Biochemist: How does our starting antibody Fv sit on its target, an NAD(P)-binding domain-containing protein from Lactobacillaceae?

Target: MVFVSTVDHEVDNPITKNVIETVKSNKKARVIAANVLGIYDEVPGAFGQWNAEQIGPKGLATARNSDQLLAESGVKYTTLRLPWLNDRNEIKYSITTRNEIYNGVSVSRESVADFILKLINDPNLYVKESIGIADPDTQGNDRPVY

Starting design: VH: QVQLQESGPGLVKPSETLSLTCTVSGFIDFYKNRHWVRQAPGKGLEWLGVIGFLERTNYNTPFTSRLTISVDTSKNQFSLKLSSVTAADTAVYYCARQQNGLLEHWGQGTLVTVSS VL: EIVLTQSPDFQSVTPKEKVTITCRASQSIGESVHWYQQKPDQSPKLLIKHSSELLSGIPSRFSGSGSGTDFTLTINSLEAEDAATYYCQQSQKYPLTFGQGTKLEIK

Structure prediction before any mutation:
């Protein structure tokens, strides 16, 4: 399993390409790749607009291209779309697919770790999917909740 | 400035397939979500579905078995096909492009009449 | 599915008066409500985004407010050109849904 904890914002996505090439040489390897919110224009409200402004159009474009490379590569991958994380001592989240509207503005680091452990423990869970992770009780805020 | 224009036959026979194309001009922005919305004569607006990045779709529940939305990125076009039409499908059909999560840019609409 | 219920369905209004249109959501949607104006034989035009943000070029007599389940569109000092049907729309969840519309006429 390959876990990419940073978003590939570089022009032409050399990190993403290298990960794909490496994983193709190992037929059973899985990629779990972090990405930003908003790559599918899926984040609603004032928070969605603020998120897009913080990342910027170049950052969104490179992040989208990274996800497109994974989707077209044929490798076993899962994209994790992460908000600004907080350090609240809780496990509290829900998930949304790429075809669903994102539901929340924040999530704790413990919650993300819990979800990643679920992916590790079930190698077929959410393969070739993009998952947004959020605490749904944070929905309606215009900024991340810390 | 984004501009959208619907095109296609204005008359479709019952049981046949309604087919429309939306041509988008202006900024090249192929990752944005693109929607179809309709309005039966004298009625409100009804969302049909969306196609977005990587050609991912979401269709309104009543249409999931009959509706196909597709894209031709080389022509900056997206299309609607609605199969097995009846008179209840008579409506003005709008294409719309999402901007910042909003249906901000709409076509002029095209009336499609389902009649023998 | 999130149902949006507008009130009133129809209103006949004297020019220069204040008009208030309400939109109630069947569940909380934060500020993910948007208001459209549609004149006869025209496509809908977005007026207000995210409950209260007026789009560029829209007259300042239009305003919006609300959060959660209850939202309002207000037209201060109605003008003849404001005769139209108004729709609220939510973007919180698919399917996207519209209110049933509010038709305004000028006396």
């Amino acid at each position: 399993m390959v876990f990419v904890s940073t978003v590939d914002h570089e022009v032409d996505n050399p990190i993403t390409k290298n990960v794909i090439e490496t994983v193709k040489s190992n037929k059973k390897a899985r990629v779990i790749a972090a990405n930003v919110l908003g790559i599918y224009d899926e984040v609603p409200g004032a928070f969605g607009q603020w998120n897009a402004e913080q990342i910027g159009p170049k950052g969104l474009a490179t992040a989208r291209n990274s996800d497109q490379l994974l989707a077209e590569s044929g490798v076993k991958y899962t994209t994790l779309r992460l908000p600004w994380l907080n350090d609240r001592n809780e496990i509290k989240y829900s998930i949304t697919t790429r075809n669903e509207i994102y539901n929340g503005v924040s999530v704790s680091r413990e919650s993300v770790a819990d979800f990643i452990l679920k992916l590790i423990n079930d190698p077929n869970l959410y393969v070739k999917e993009s998952i947004g992770i959020a605490d749904p009780d944070t929905q309606g805020n215009d900024r991340p909740v810390y | 400035q984004v501009q959208l224009q619907e095109s296609g036959p204005g008359l479709v026979k019952p049981s046949e397939t309604l087919s429309l194309t939306c041509t988008v001009s202006g900024f090249i922005d192929f990752y944005k979500n693109r929607h179809w919305v309709r309005q039966a004569p004298g009625k409100g607006l009804e969302w049909l579905g969306v196609i977005g990045f990587l050609e991912r779709t979401n269709y309104n529940t009543p249409f999931t078995s009959r509706l196909t939305i597709s894209v031709d990125t080389s022509k900056n076009q997206f299309s609607l096909k609605l199969s097995s039409v009846t008179a209840a499908d008579t409506a003005v059909y709008y294409c719309a492009r999402q901007q910042n999560g909003l249906l901000e840019h709409w076509g002029q609409g095209t009336l499609v009449t389902v009649s023998s | 599915e999130i149902v949006l219920t507008q009130s009133p369905d129809f209103q006949s209004v004297t020019p220069k008066e204040k008009v208030t249109i309400t939109c109630r959501a069947s569940q909380s949607i934060g500020e993910s409500v948007h208001w459209y104006q549609q004149k006869p034989d025209q496509s809908p035009k977005l007026l207000i985004k995210h409950s209260s943000e007026l789009l560029s070029g829209i007259p300042s007599r239009f305003s919006g407010s609300g959060s959660g389940t209850d939202f309002t569109l207000t037209i201060n000092s109605l003008e003849a050109e404001d005769a139209a049907t108004y729709y609220c729309q939510q973007s919180q969840k698919y399917p996207l849904t519209f209110g049933q519309g509010t038709k305004l006429e000028i006396k």

Structural biologist: All structures and binding changes here come from a model's assessment of each variant's interface, not from measurement. Numbering is sequential along each chain; binder residues carry HC (heavy chain) or LC (light chain), and all others are the target's.

In CDR-H3, HC Gln98 and the HC Gly101 backbone hydrogen-bond to Asp41, in a target loop. HC Phe53 rests against Tyr40, Arg64 and Gln68, while CDR-H2 also meets Arg98 and Asn99. The light chain touches Gly45, Ile101 and Gln139.

Biochemist: What does HC Gly101Val do?

Structural biologist: It is predicted to strengthen binding greatly and becomes the current lead. Valine keeps the backbone bond to Asp41 and adds packing against Val43 and Pro44. Covering that hydrophobic patch probably outweighs a lost bond between HC Asn33 and the Tyr40 backbone.

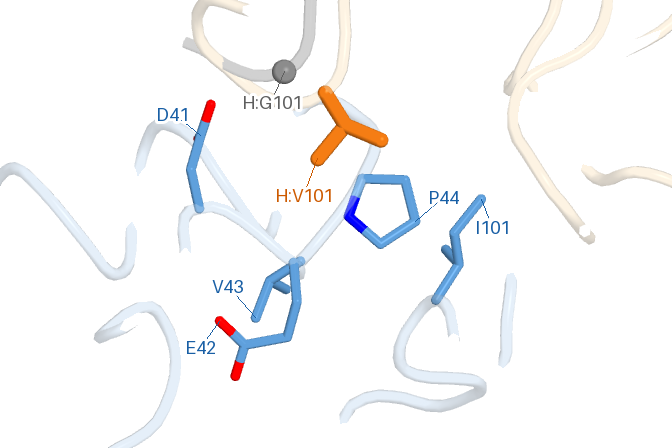
HC Gly101Val near Asp41, Val43 and Pro44, with the old residue gray, the new orange and the target blue. In every panel, a dashed line is a polar contact in that particular model; the discussion ignores those that don't recur across predictions.

Biochemist: And HC Gln98Met + LC Ser32Gln + LC Lys49Leu + LC Tyr94Gln?

Structural biologist: That scores far below the current lead. Previously, HC Gln98 bonded to Asp41, framework LC Lys49 bonded to Gln49, LC Ser32 grazed Pro44, and LC Tyr94 lay against Asn99, Glu100 and Ile101. Methionine and leucine cannot replace those hydrogen bonds, but the variant has no reliable pose, and no single mutation can be blamed.

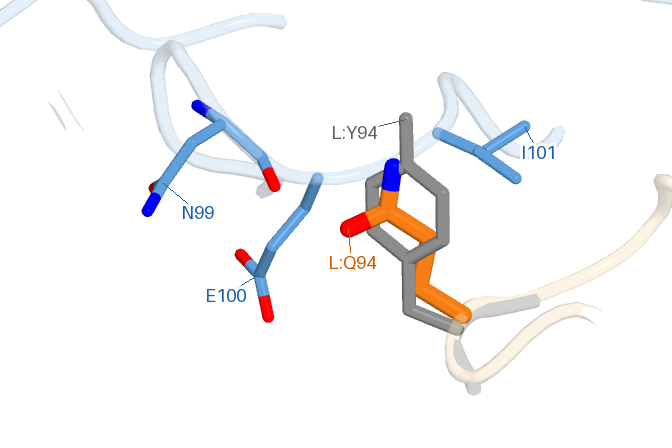
LC Tyr94Gln overlaid on the earlier pose, beside Asn99, Glu100 and Ile101.

Biochemist: What about HC Asn58Gln, in CDR-H2?

Structural biologist: It is predicted to weaken binding sharply. The asparagine only brushes Asn99 in the current lead, and the variant cannot be placed confidently, so contacts don't explain the drop.

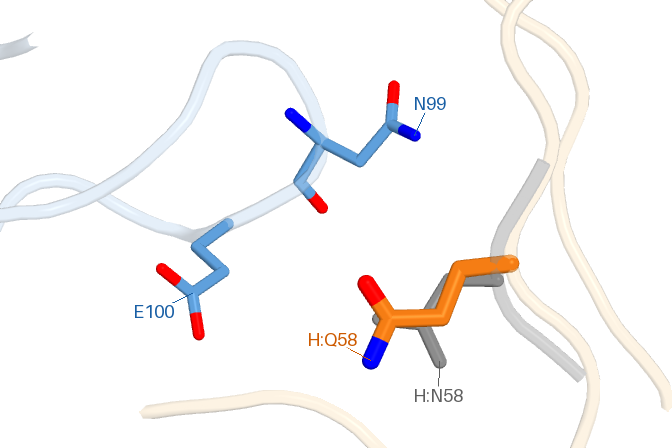
HC Asn58Gln beside Asn99 and Glu100.

Biochemist: How does LC Leu96Asp fare, in CDR-L3?

Structural biologist: It scores far below the current lead, with no dependable pose. Leucine lightly touches Ile101; a charge may be costly beside that hydrophobic side chain.

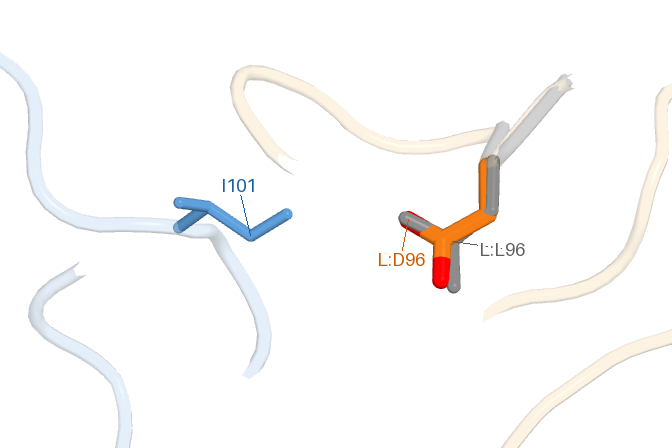
LC Leu96Asp overlaid on the earlier pose, near Ile101.

Biochemist: And HC Phe30Pro, in CDR-H1?

Structural biologist: It scores above the current lead and is kept. Neither residue contacts the target steadily, though HC Arg56 gains a backbone hydrogen bond to Asn99. Proline might act indirectly by restricting the loop's shape.

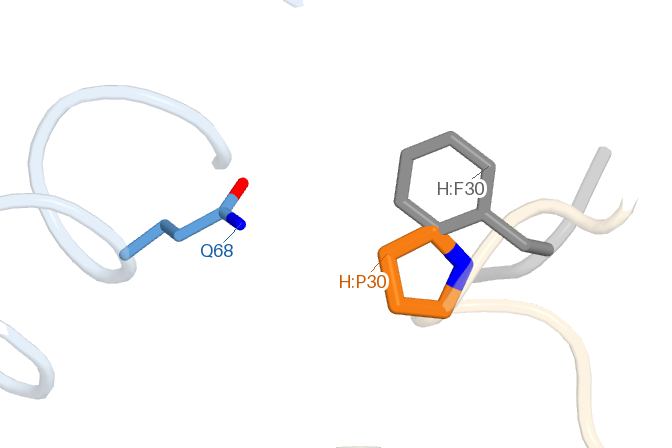
HC Phe30Pro, shown with Gln68.

Biochemist: What happens with HC Asn100Tyr, in CDR-H3?

Structural biologist: It is predicted to weaken binding and is set aside. The backbone bond to Asp41 persists, and the ring adds packing against Gly48 and Gln49, which leaves the decline unexplained.

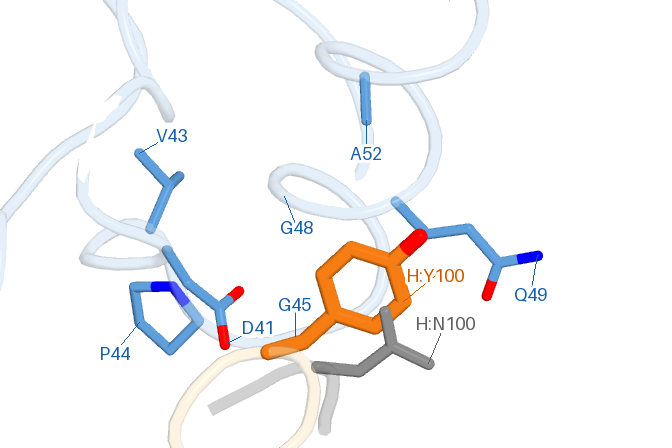
HC Asn100Tyr near Asp41, Gly48 and Gln49, with the old binder overlaid on the new pose.

Biochemist: And LC Glu31Asp, in CDR-L1?

Structural biologist: It is predicted to strengthen binding and carries forward. Glutamate has no stable contact, whereas aspartate nestles against Gly45 and hydrogen-bonds to the Ala46 backbone. The shorter side chain apparently puts its carboxylate where the backbone can use it.

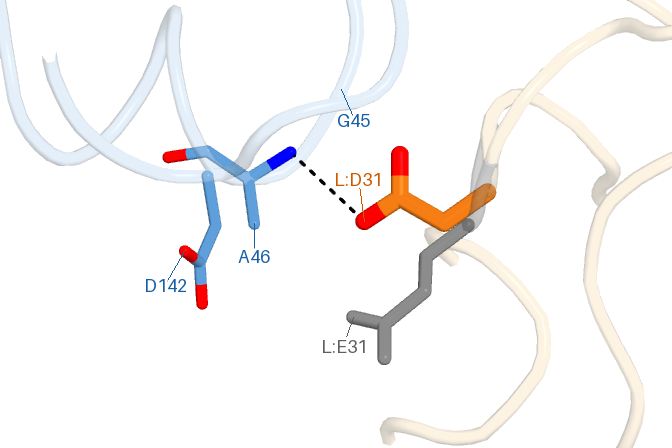
LC Glu31Asp beside Gly45 and Ala46.

Biochemist: What about HC Arg56Tyr + HC Asn100Tyr + LC Ser32Ala + LC Gln92Asn?

Structural biologist: This trial scores above the current lead, so all four stay. HC Arg56 had a salt bridge to Glu129 and a bond to the Lys128 backbone, but sat near the positive Arg98. Tyrosine gives up those links, keeps the packing against Arg98 and Asn99, and hydrogen-bonds to Arg98, plausibly relieving repulsion.

HC Tyr100 retains its backbone bond and now lies against Gln49 and Ala52. LC Ala32 still grazes Pro44 and Gly45, and LC Asn92 keeps the bond to Gln139 without the packing. Credit cannot be assigned, and HC Asn100Tyr, unfavorable alone, may simply be riding along.

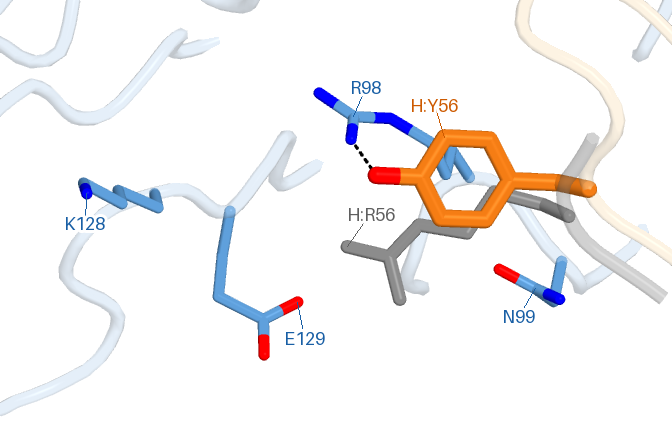
HC Arg56Tyr with Arg98, Asn99, Lys128 and Glu129.

Biochemist: How does HC Gln99Asn do, in CDR-H3?

Structural biologist: It is predicted to weaken binding greatly. Glutamine only skims Asp41, and asparagine makes no lasting contact. Yet the pose shifts, breaking the bonds from HC Asn33 to Tyr40 and HC Val101 to Asp41, so glutamine may support the loop's conformation.

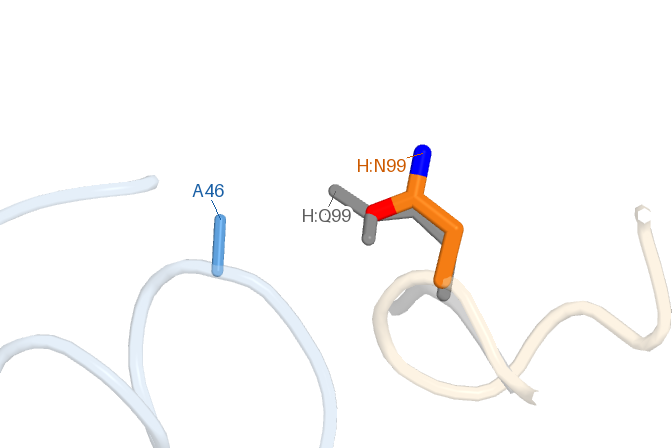
HC Gln99Asn with Ala46, the old binder overlaid on the new pose.

Biochemist: And next door, HC Gln98Thr?

Structural biologist: It scores far below the current lead, and its placement is uncertain. Glutamine packs against Asp41 and bonds to both its backbone and side chain. Threonine probably cannot reproduce that amide's reach and bonding.

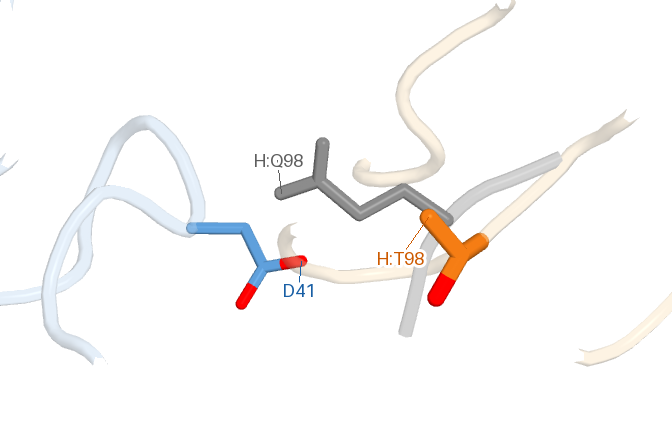
HC Gln98Thr overlaid on the earlier pose, beside Asp41.

Biochemist: What of HC Phe53Tyr + HC Tyr56Arg + HC Gln98Glu + LC Asp31Asn?

Structural biologist: Together they are predicted to weaken binding sharply. HC Tyr53 trades packing against Gln68 for a hydrogen bond, and LC Asn31 leaves Gly45 and Ala46 for Asp142. HC Arg56 again faces Arg98, while HC Glu98 puts negative charge beside Asp41, which loses its bonds to that position and HC Val101. Repulsion is a plausible cause, though no mutation is isolated.

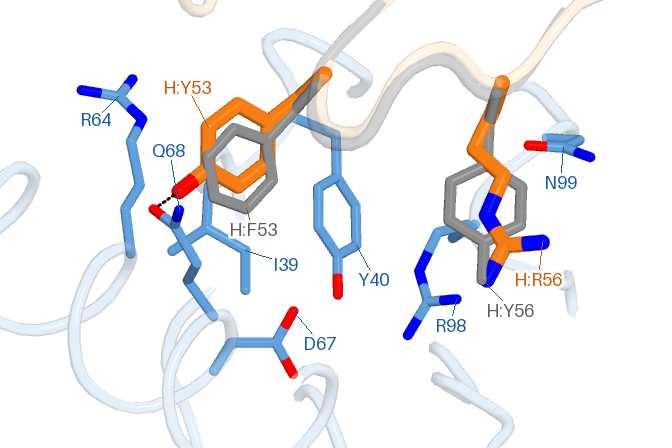
HC Phe53Tyr + HC Tyr56Arg with Tyr40, Arg64, Gln68, Arg98 and Asn99.

Biochemist: And LC His50Trp, in CDR-L2?

Structural biologist: It scores far below the current lead, without a trustworthy pose. Histidine fits against Gly45, Ala46 and Gln49 and hydrogen-bonds to Gln49. Tryptophan may be too bulky there.

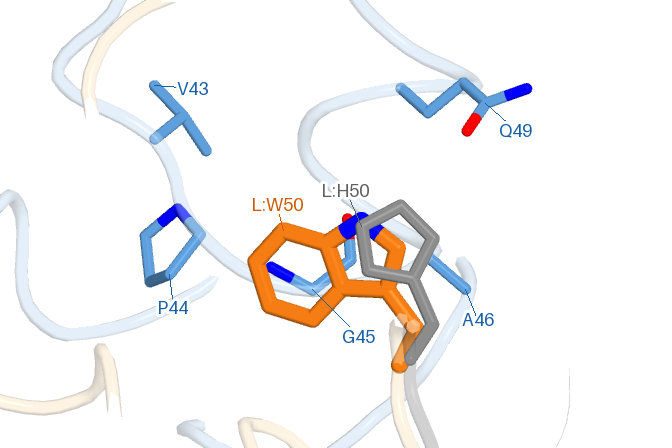
LC His50Trp overlaid on the earlier pose, near Gly45, Ala46 and Gln49.

Biochemist: How about HC Tyr56Leu + HC Asn58Arg + HC Tyr100Phe + LC Asp31Ser?

Structural biologist: That set is predicted to weaken binding greatly. HC Arg58 still bonds to the Asn99 backbone, and HC Phe100 keeps tyrosine's contacts while adding Gly48. However, HC Leu56 loses the Arg98 bond and Asn99 packing, and LC Ser31 makes only glancing contacts. The bonds from HC Val101 to Asp41 and LC Lys49 to Gln49 also disappear, so the losses may be cumulative.

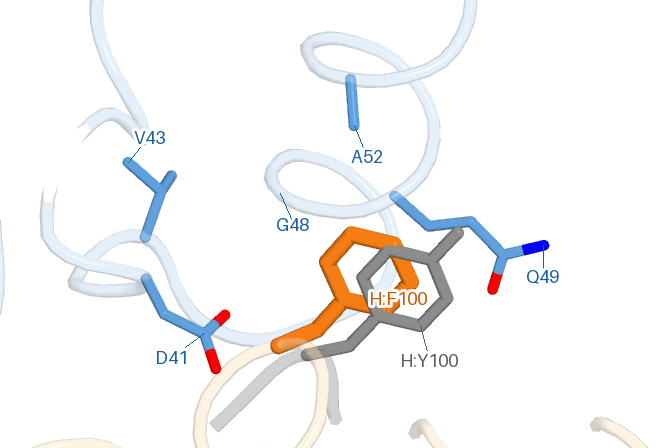
HC Tyr100Phe with Asp41, Gly48, Gln49 and Ala52.

Biochemist: And LC Ile29Val, in CDR-L1?

Structural biologist: It scores about level with the current lead, which stays. Neither side chain engages the target consistently.

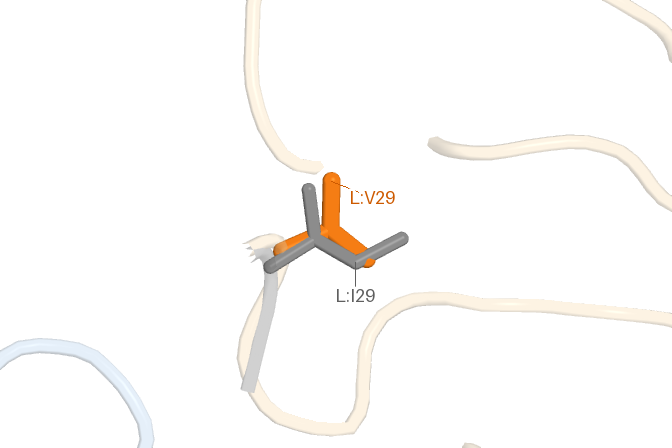
LC Ile29Val, with no target residue close enough to draw.

Biochemist: Which design comes out best?

Structural biologist: The one with HC Phe30Pro + HC Arg56Tyr + HC Asn100Tyr + HC Gly101Val + LC Glu31Asp + LC Ser32Ala + LC Gln92Asn. It scores far above the start, with a confidently predicted interface.

Final design: VH: QVQLQESGPGLVKPSETLSLTCTVSGFIDPYKNRHWVRQAPGKGLEWLGVIGFLEYTNYNTPFTSRLTISVDTSKNQFSLKLSSVTAADTAVYYCARQQYVLLEHWGQGTLVTVSS VL: EIVLTQSPDFQSVTPKEKVTITCRASQSIGDAVHWYQQKPDQSPKLLIKHSSELLSGIPSRFSGSGSGTDFTLTINSLEAEDAATYYCQQSNKYPLTFGQGTKLEIK

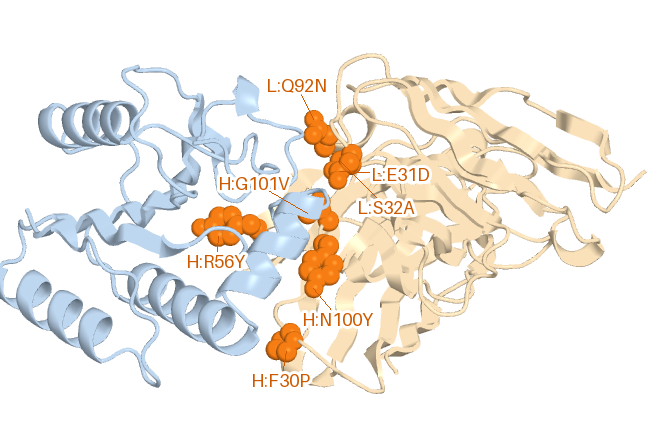
The final complex, with the target pale blue, the binder pale orange and the changed side chains as orange spheres.

Biochemist: So what does this target want from a binder?

Structural biologist: The predictions favor surrounding Asp41 with hydrogen bonds, from the neutral amide of HC Gln98 and the backbones of HC Tyr100 and HC Val101, whose small hydrophobic side chain covers Val43 and Pro44. Around Gly45 and Ala46, they favor the short LC Asp31 and the compact polar ring of LC His50. Aromatics cover the flanks: HC Phe53 at Tyr40, Arg64 and Gln68, LC Tyr94 at Ile101, and HC Tyr56 at Arg98, though these positions change only in combinations. HC Pro30 and HC Gln99 seem to help indirectly.

The predictions disfavor like charges beside Asp41 and possibly Arg98, an acid replacing LC Leu96, and extra bulk at LC His50. Even conservative replacements of HC Asn58 or HC Gln99 are predicted to be costly.